# Reading a minibinder's interface with a Devosia protease

The target is a protein annotated as an ATP-dependent zinc protease from an unclassified Devosia, possibly just one domain of it. Its site is a surface of strands beside a short helix, approached by a helical minibinder of 89 residues. All structures and outcomes here are computed, and none has been measured in an experiment.

Target sequence: MSKASRPMTIIGWREWVSLPQLGLERITAKIDTGARTSALHASNVAVIRHLDEAFVEFVVPGAGHERLCTAPLLDTRAIKNTGGKTEVRFIIQTQMLIAGRGWPIELSLADRGAMSFDLILGRTAIRRRNLLINPGRSFLTGDAQVPHGHEKAS

Starting binder: MLTEDEKILKDYLKNSKKPLVYQFLFFLYLMPEYGYGKDEEYFKEQAEKYGIGEDHAKAVRRILRRKPKKERPKNDREFLDFLEEIYNR

Here is the predicted structure of the unmutated complex.
């Protein structure tokens, strides 16, 4: 635990996060330790080419602005959904900002309709980041906690 | 005609065509504090993995900072458009 030398950060079972490279500056994420791979709700998912490389285009409904997002196609994987059924999904990588910290996460793109949460953070997104989840609390990090240098870096 | 910075960037793009390279270049531009600050070890590992030197990140910054702030790319899609223009010039 303490070998990482970072103090533990307590987060709620849901938090405000930013996915700035997707243009999603504030999105609600559910922390789901029952899931291995994170998922982003997306519609109109299509593979496109830029610079002769594969990218994914998609729309994230309900993120304040319905914007067309683009990200590198990292992989295509068989993912077990919440109903236990396996489906094949496109995987992207993007940077996530949460609690004043940032790191890359992998996201499967799922078209689940307009249910519950647009972003589910699984174990691979949160493990080894010195996070402790308080299941009785929400939004502990606040949106004023997505700070220092983010907009200043531009 | 390419400036020196644009030549550096174009030469790199011709020799490294992995999609995550483009995303990582933009991340270093967008949030340089993560590359040179709190999470330096991680970003050094990624820079080495993708063959990105400090000169590449600086070239991107110098090119884009000559543009008005409103005209700079704000997300991966706009950044890819910028890279594609340099690559094809």
């Amino acid at each position: 635990m303490s070998k990482a030398s970072r103090p533990m950060t307590i987060i709620g079972w849901r938090e405000w996060v930013s996915l700035p490279q997707l243009g999603l500056e504030r999105i609600t994420a559910k922390i789901d330790t029952g899931a291995r791979t994170s998922a982003l709700h997306a519609s109109n998912v299509a593979v496109i080419r830029h610079l002769d490389e594969a990218f994914v285009e998609f729309v994230v409904p309900g993120a304040g602005h319905e914007r067309l997002c683009t990200a590198p196609l990292l992989d295509t994987r068989a993912i077990k959904n919440t109903g236990g059924k396996t489906e094949v999904r496109f995987i992207i990588q993007t940077q996530m900002l949460i609690a004043g910290r940032g790191w890359p996460i992998e996201l499967s793109l799922a078209d689940r309709g307009a249910m519950s949460f647009d972003l589910i953070l699984g174990r691979t997104a949160i493990r080894r980041r010195n996070l402790l989840i308080n299941p009785g609390r929400s939004f502990l990090t606040g949106d004023a906690q997505v700070p220092h240098g983010h907009e200043k870096a531009s | 005609m390419l400036t020196e910075d644009e030549k550096i960037l174009k030469d790199y793009l011709k020799n490294s065509k992995k999609p995550l390279v483009y995303q990582f270049l933009f991340f270093l531009y967008l949030m340089p504090e993560y590359g040179y600050g709190k999470d330096e070890e991680y970003f050094k590992e990624q820079a080495e993995k993708y063959g990105i030197g400090e000169d590449h990140a600086k070239a991107v910054r110098r090119i884009l900072r000559r543009k008005p702030k409103k005209e700079r790319p704000k997300n991966d899609r706009e950044f890819l458009d910028f890279l594609e223009e340099i690559y094809n010039r």

At the start, the binder's helix 2 lies against the target's Gln21, Pro72, Gln93, Gln95 and Leu97, while helix 5 reaches His50, Leu51, Phe55 and Thr70. Each mutant is compared with the working design, the best so far, and its replacements are dropped unless it takes over that role.

## The target's Gln21 and its His50–Glu53 stretch

What do F26Y, L30Q and M31A do together? The mutant is less likely to bind, by the model. Binder Phe26 originally rests against target Gln21, while Leu30 and Met31 have no stable partners. All three replacements reduce the hydrophobic character of helix 2, which may matter, but the mutant has no reliable placement from which to judge.

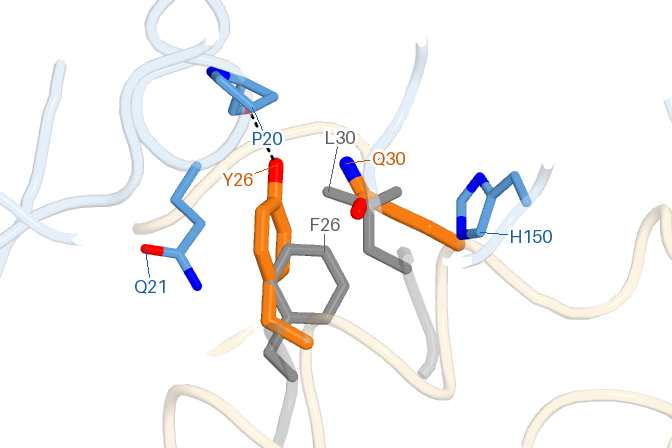
F26Y and L30Q near target Pro20, Gln21 and His150, with old side chains gray, new ones orange and target residues blue. These views use one predicted model apiece and draw its polar contacts as dashes; the text follows the consensus of the predictions, so the two can differ.

How does a mutant with K69Y, R72S, L83R and E84M fare? By the model, it is far less likely to bind. Binder Glu84 normally hydrogen-bonds to target His50 and lies against Leu51, which Leu83 grazes; the two loop positions make no lasting contact. Methionine is a poor substitute for a carboxylate in that bond, a plausible cost, though the mutant's position on the target is uncertain.

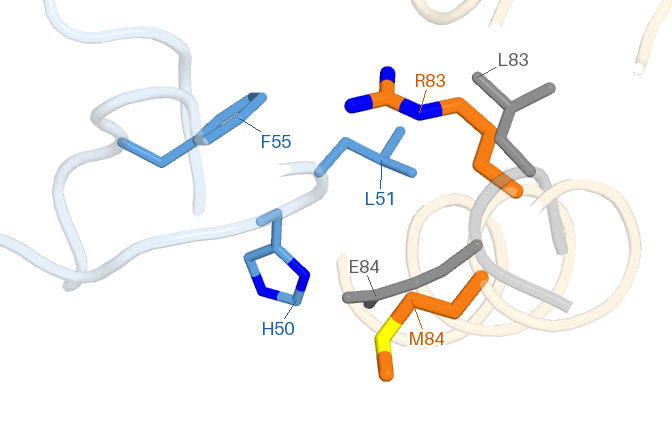
E84M and L83R laid onto the earlier design's pose, beside target His50, Leu51 and Phe55.

What about K18N alone? The model finds it about as likely to bind as the working design. Binder Lys18 sits in a loop without a regular partner, and asparagine only brushes target Glu53 as the pose shifts. The positive charge appears dispensable.

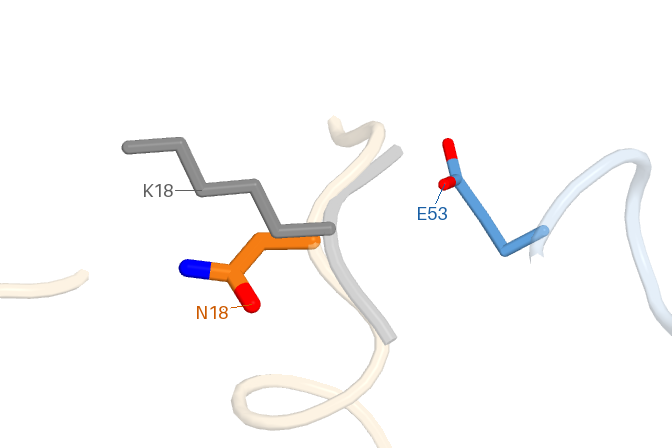
K18N beside target Glu53.

## Where helix 5 meets the target's Thr70

What follows from R77P? This mutant is far less likely to bind, by the model, and cannot be placed with confidence. Binder Arg77 lies against target Thr70. Proline removes that long, charged side chain and lacks a backbone amide hydrogen, so it could also disturb helix 5.

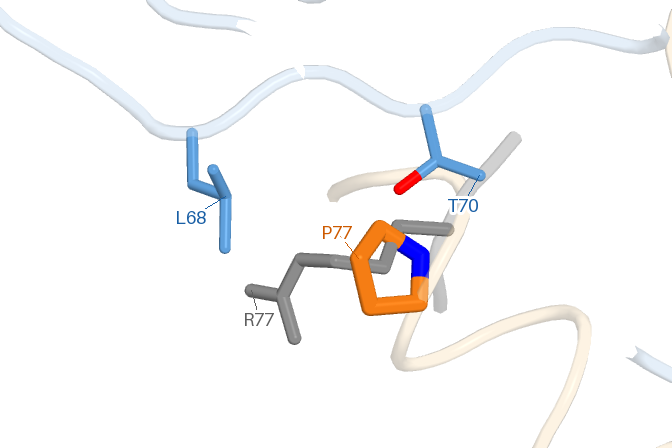
R77P laid onto the earlier design's pose, near target Leu68 and Thr70.

And R77N? The model again makes the mutant far less likely to bind, with no dependable pose. Asparagine keeps the backbone hydrogen, so proline's peculiar geometry cannot explain both results. Arginine's reach or charge is probably what helps near target Thr70.

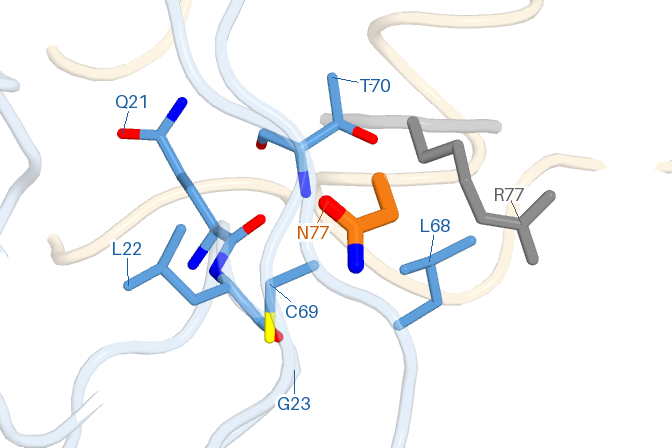
R77N laid onto the earlier design's pose, near target Gln21, Leu68 and Thr70.

What happens when K38L and D81N accompany R77N? The combination is less likely to bind, by the model. Binder Lys38 has no stable partner, Asp81 only skims target His50, and Arg77 is again removed from beside Thr70. The drop is smaller than with R77N alone, but without a trustworthy pose the contacts cannot say why.

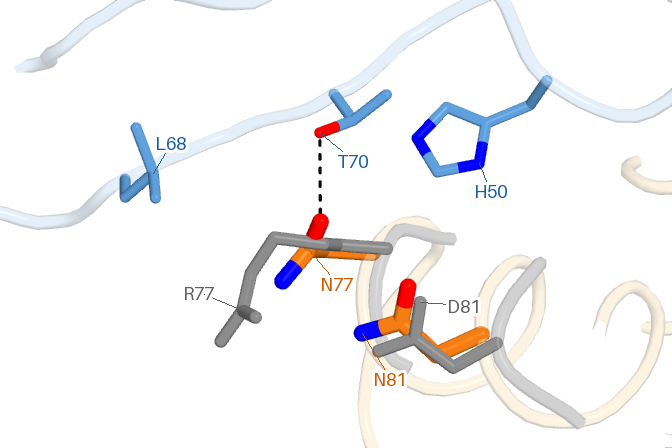
R77N and D81N near target His50, Leu68 and Thr70.

## Helix 2 along the target's Pro72 and Gln95

How do L20Y, Q23M, F26R and R65E play out? By the model, the mutant is less likely to bind, and its placement is unresolved. Three of the replacements alter binder contact residues: Leu20 against target Pro72 and Gln93, Phe26 against Gln21, and Gln23, which touches Pro72 and hydrogen-bonds to Gln21 and the Gln93 backbone. Added bulk, lost polarity or new charge could each be responsible.

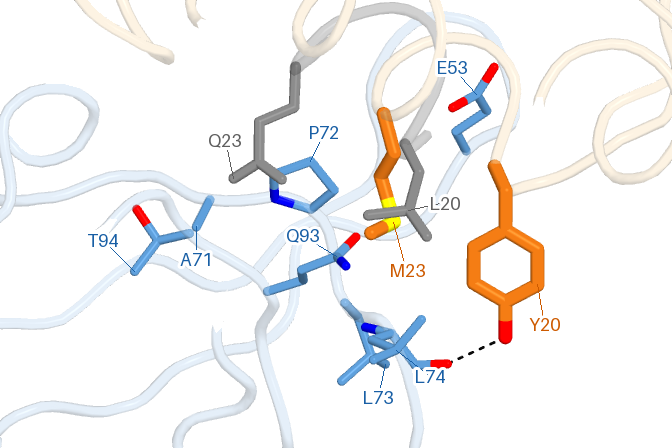
Q23M and L20Y near target Pro72, Leu74 and Gln93.

What comes of K18N, Q23T, K69E and D76N? This mutant is more likely to bind, by the model, and becomes the working design with all four replacements. Binder Thr23 keeps the backbone hydrogen bond to target Gln21 and the contact with Pro72, but gives up the bond to Gln93. Asn76 trades aspartate's bonds with Gln21 for one to the Thr70 backbone, plausibly because an amide can donate a hydrogen bond.

Positions 18 and 69 make no lasting contact. In the shifted pose, binder Phe27 reaches target Leu97 and Arg77 leaves Thr70, so that particular arginine contact seems inessential. No single replacement can claim the gain.

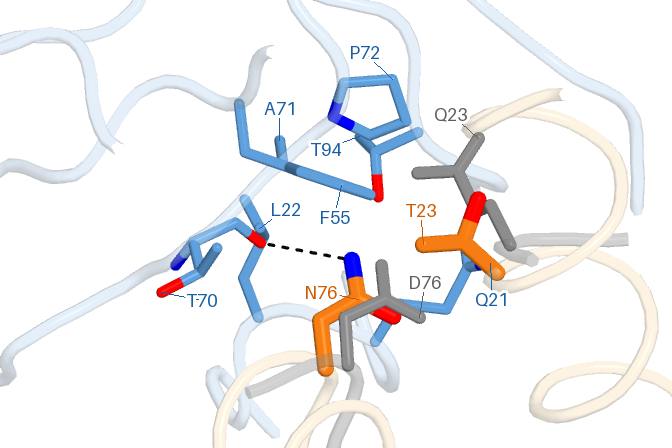
D76N and Q23T near target Gln21, Thr70 and Pro72.

Where do L20F, T23A, Y36W and L83R lead? The model rates the mutant less likely to bind. Binder Phe20 adds target Leu73 to leucine's contacts, Ala23 keeps threonine's, and Arg83 gains a salt bridge to Glu53, while Trp36 finds no partner. Binder Tyr22 moves from target Leu51 to Phe55. These contacts do not explain the decline, and show that extra contacts need not improve a design.

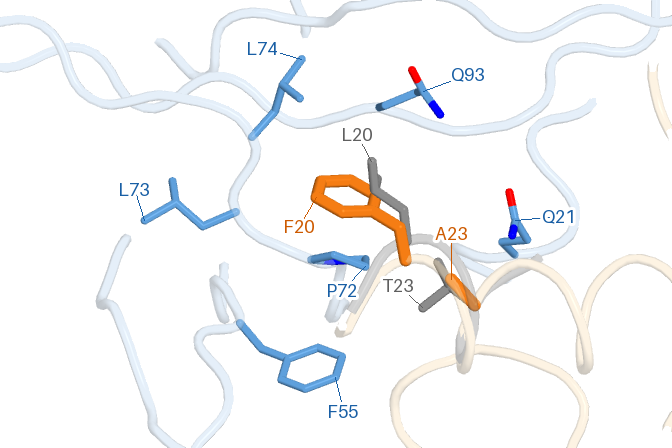
L20F and T23A near target Gln21, Pro72, Leu73 and Leu74.

What is the effect of F26L, F27L, Y42M and L80Q? The mutant is far less likely to bind, by the model, and has no convincing pose. It loses three binder rings: Phe26 on target Gln21, Phe27 on Gln21, Gln95 and Leu97, and Tyr42 on Pro104. It also puts a polar group where Leu80 meets His50 and Phe55. Losing so much packing surface at once is a likely cause.

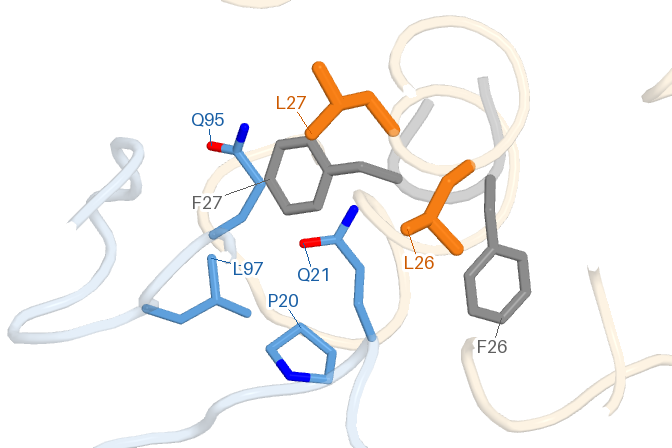
F27L and F26L laid onto the earlier design's pose, near target Pro20, Gln21, Gln95 and Leu97.

How about N18K, F26Y and F27D? By the model, this mutant is less likely to bind. Binder Tyr26 still rests on target Gln21, and position 18 remains free. Asp27, however, keeps only Gln95, losing Gln21 and Leu97. It is the likeliest cause, since a short, charged side chain is poorly suited to covering a leucine.

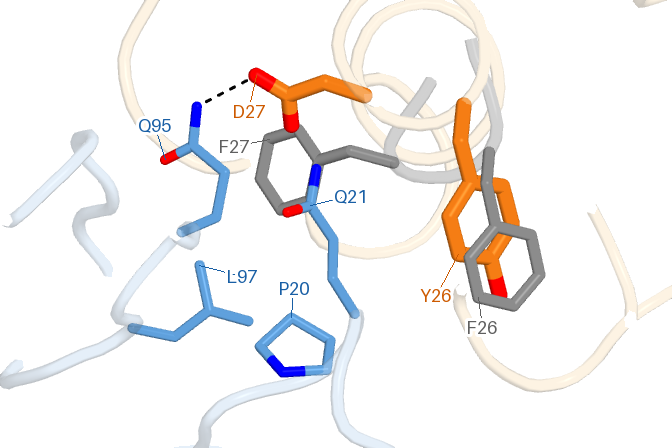
F27D and F26Y near target Pro20, Gln21, Gln95 and Leu97.

What does E40D do? The likelihood of binding is essentially unchanged, by the model. Neither acid at this binder loop position holds a target contact. Binder Tyr34 picks up target Pro147, with no evident benefit.

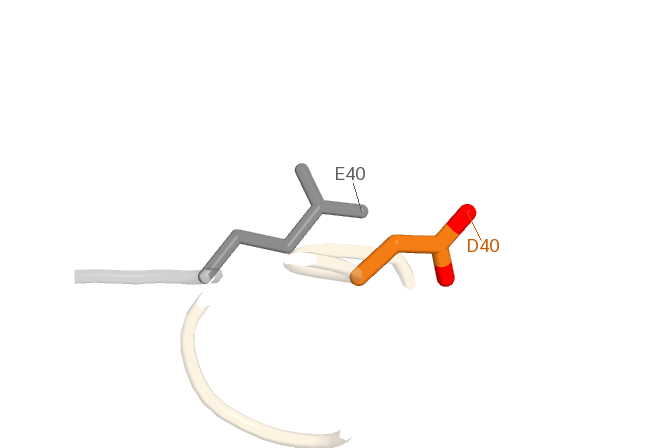
E40D with the old binder laid onto the new pose and no target residue close enough to draw.

What results from L20R, K38F and E69K? The model makes this mutant far less likely to bind. Binder Leu20 covers target Pro72, Leu74 and Gln93, whereas arginine retains only Leu74. Phe38 has no partner and Lys69 just grazes Gly149. The pose shifts, and binder Phe27 loses Gln21 and Leu97. A charge on this largely nonpolar patch may be unseating helix 2.

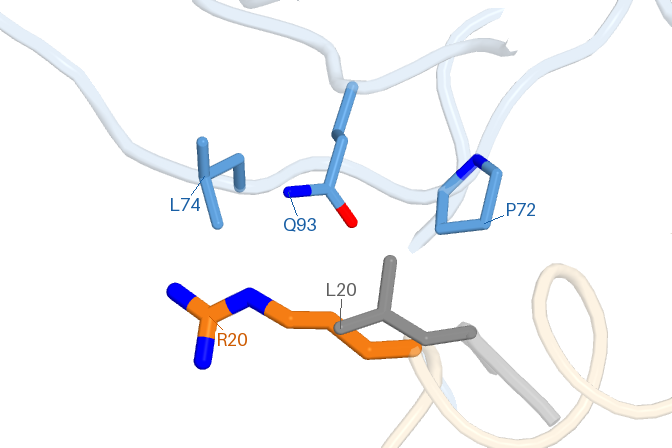
L20R near target Pro72, Leu74 and Gln93.

How does the set S16N, T23S and K49I compare? It is more likely to bind, by the model, and all three replacements enter the working design. Binder Ser23 keeps threonine's contacts and adds a second hydrogen bond to target Gln21, perhaps because its hydroxyl turns more freely without a neighboring methyl. Asn16 and Ile49 make no stable contact, though they may contribute indirectly. Elsewhere, binder Tyr50 bonds to target Gln93, Tyr22 gains Glu53 and Phe55, and Asn76 leaves Gln21.

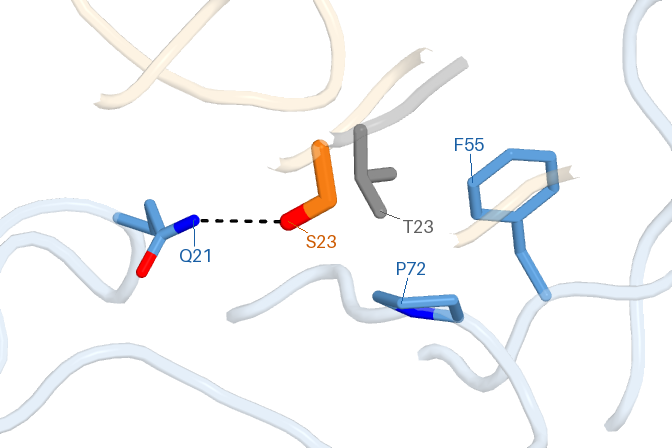
T23S near target Gln21, Phe55 and Pro72.

## The flanks of the interface

What do F26L, Y29F, R77I and Y87K bring? The mutant is far less likely to bind, by the model, and its pose is unreliable. In the working design, binder Arg77 now hydrogen-bonds to target His50 and forms a salt bridge with Glu57, neither of which isoleucine can do. That fits the earlier arginine replacements, but the rings of Phe26 on target Gln21 and Tyr87 on Leu51 disappear too.

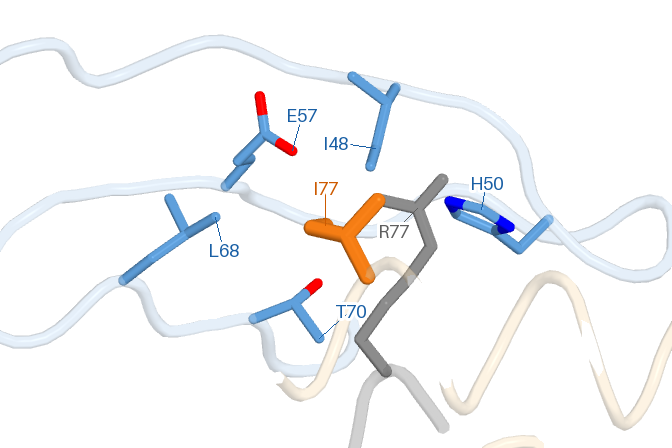
R77I near target His50, Glu57 and Thr70.

What happens with F24L, Y29F, L30Y and Q46E? By the model, the mutant is far less likely to bind. Binder Leu30 has come to lie against target Pro20 and Pro147, and tyrosine holds neither. Leu24 loses phenylalanine's faint contacts, while positions 29 and 46 change little. As the pose shifts, binder Met31 leaves target Leu97 and Pro147, and Tyr42 loses a bond to Gln95. New contacts, including a salt bridge from binder Lys17 to target Asp52, apparently fail to compensate.

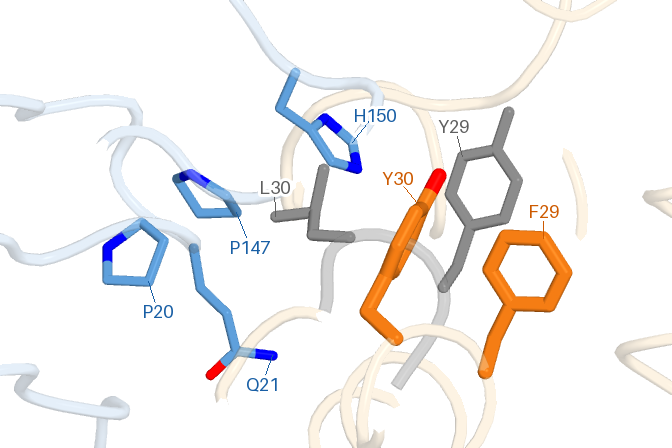
L30Y and Y29F near target Pro20, Gln21, Pro147 and His150.

What about Y12F? This mutant is more likely to bind, by the model, and becomes the working design. Neither ring at this helix 1 position holds a target contact, so the effect is presumably indirect, perhaps through the binder's own packing. The pose shifts: binder Glu33 forms a backbone-to-backbone hydrogen bond with target His148, and Tyr34 meets Pro20 and bonds through its backbone to Gln145. Binder Met31 and Asn76 give up packing against Pro147 and Thr70, respectively.

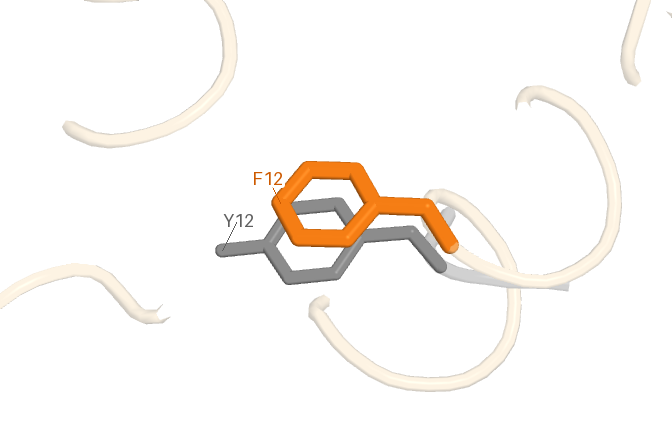
Y12F, with no target residue close enough to draw.

And Y42F? The model finds it less likely to bind. Both binder rings lie against target Gly102, Trp103 and Pro104, so the contacts do not explain the difference. The single replacement nevertheless suggests that the hydroxyl is useful here.

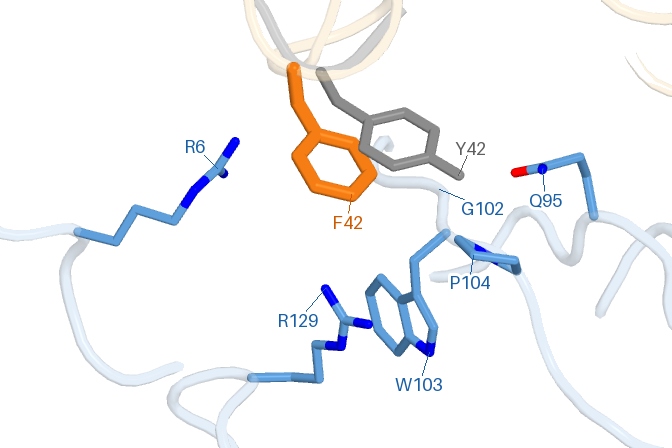
Y42F near target Gln95, Gly102, Trp103 and Pro104.

## The whole interface

The best design is the Y12F mutant, which also carries S16N, K18N, Q23S, K49I, K69E and D76N. By the model, it is far more likely to bind than the starting binder, and its interface is confidently predicted.

Final binder: MLTEDEKILKDFLKNNKNPLVYSFLFFLYLMPEYGYGKDEEYFKEQAEIYGIGEDHAKAVRRILRRKPEKERPKNNREFLDFLEEIYNR

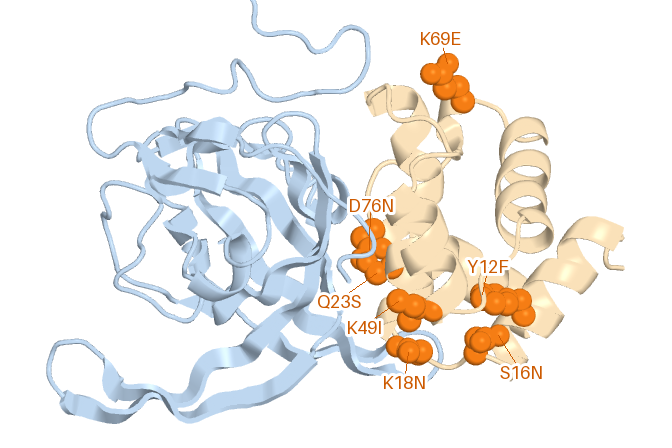
The final complex, with the target pale blue, the binder pale orange and side chains that differ from the start as orange spheres.

The predictions favor a largely hydrophobic helix 2, with binder Leu20 on target Pro72, aromatic rings at 26 and 27 over Gln21 and Leu97, and Leu30 and Met31 against Pro20. They favor a small hydroxyl side chain at 23, next to Gln21, and tyrosines at 34 and 36 toward Leu97 and Gln145. On helix 5, the favored design has Asn76 bonding to the target's Thr70 backbone, Arg77 paired with Glu57, Glu84 bonding to His50, and Leu80, Leu83 and Tyr87 covering Phe55 and Leu51.

Single replacements give the clearest guidance: the model prefers arginine at binder position 77, tyrosine at 42 and phenylalanine at 12. Less certainly, because the replacements come in groups, it disfavors charge at 20 or 27, larger rings at 20 or 30, and stripping aromatic side chains from the interface.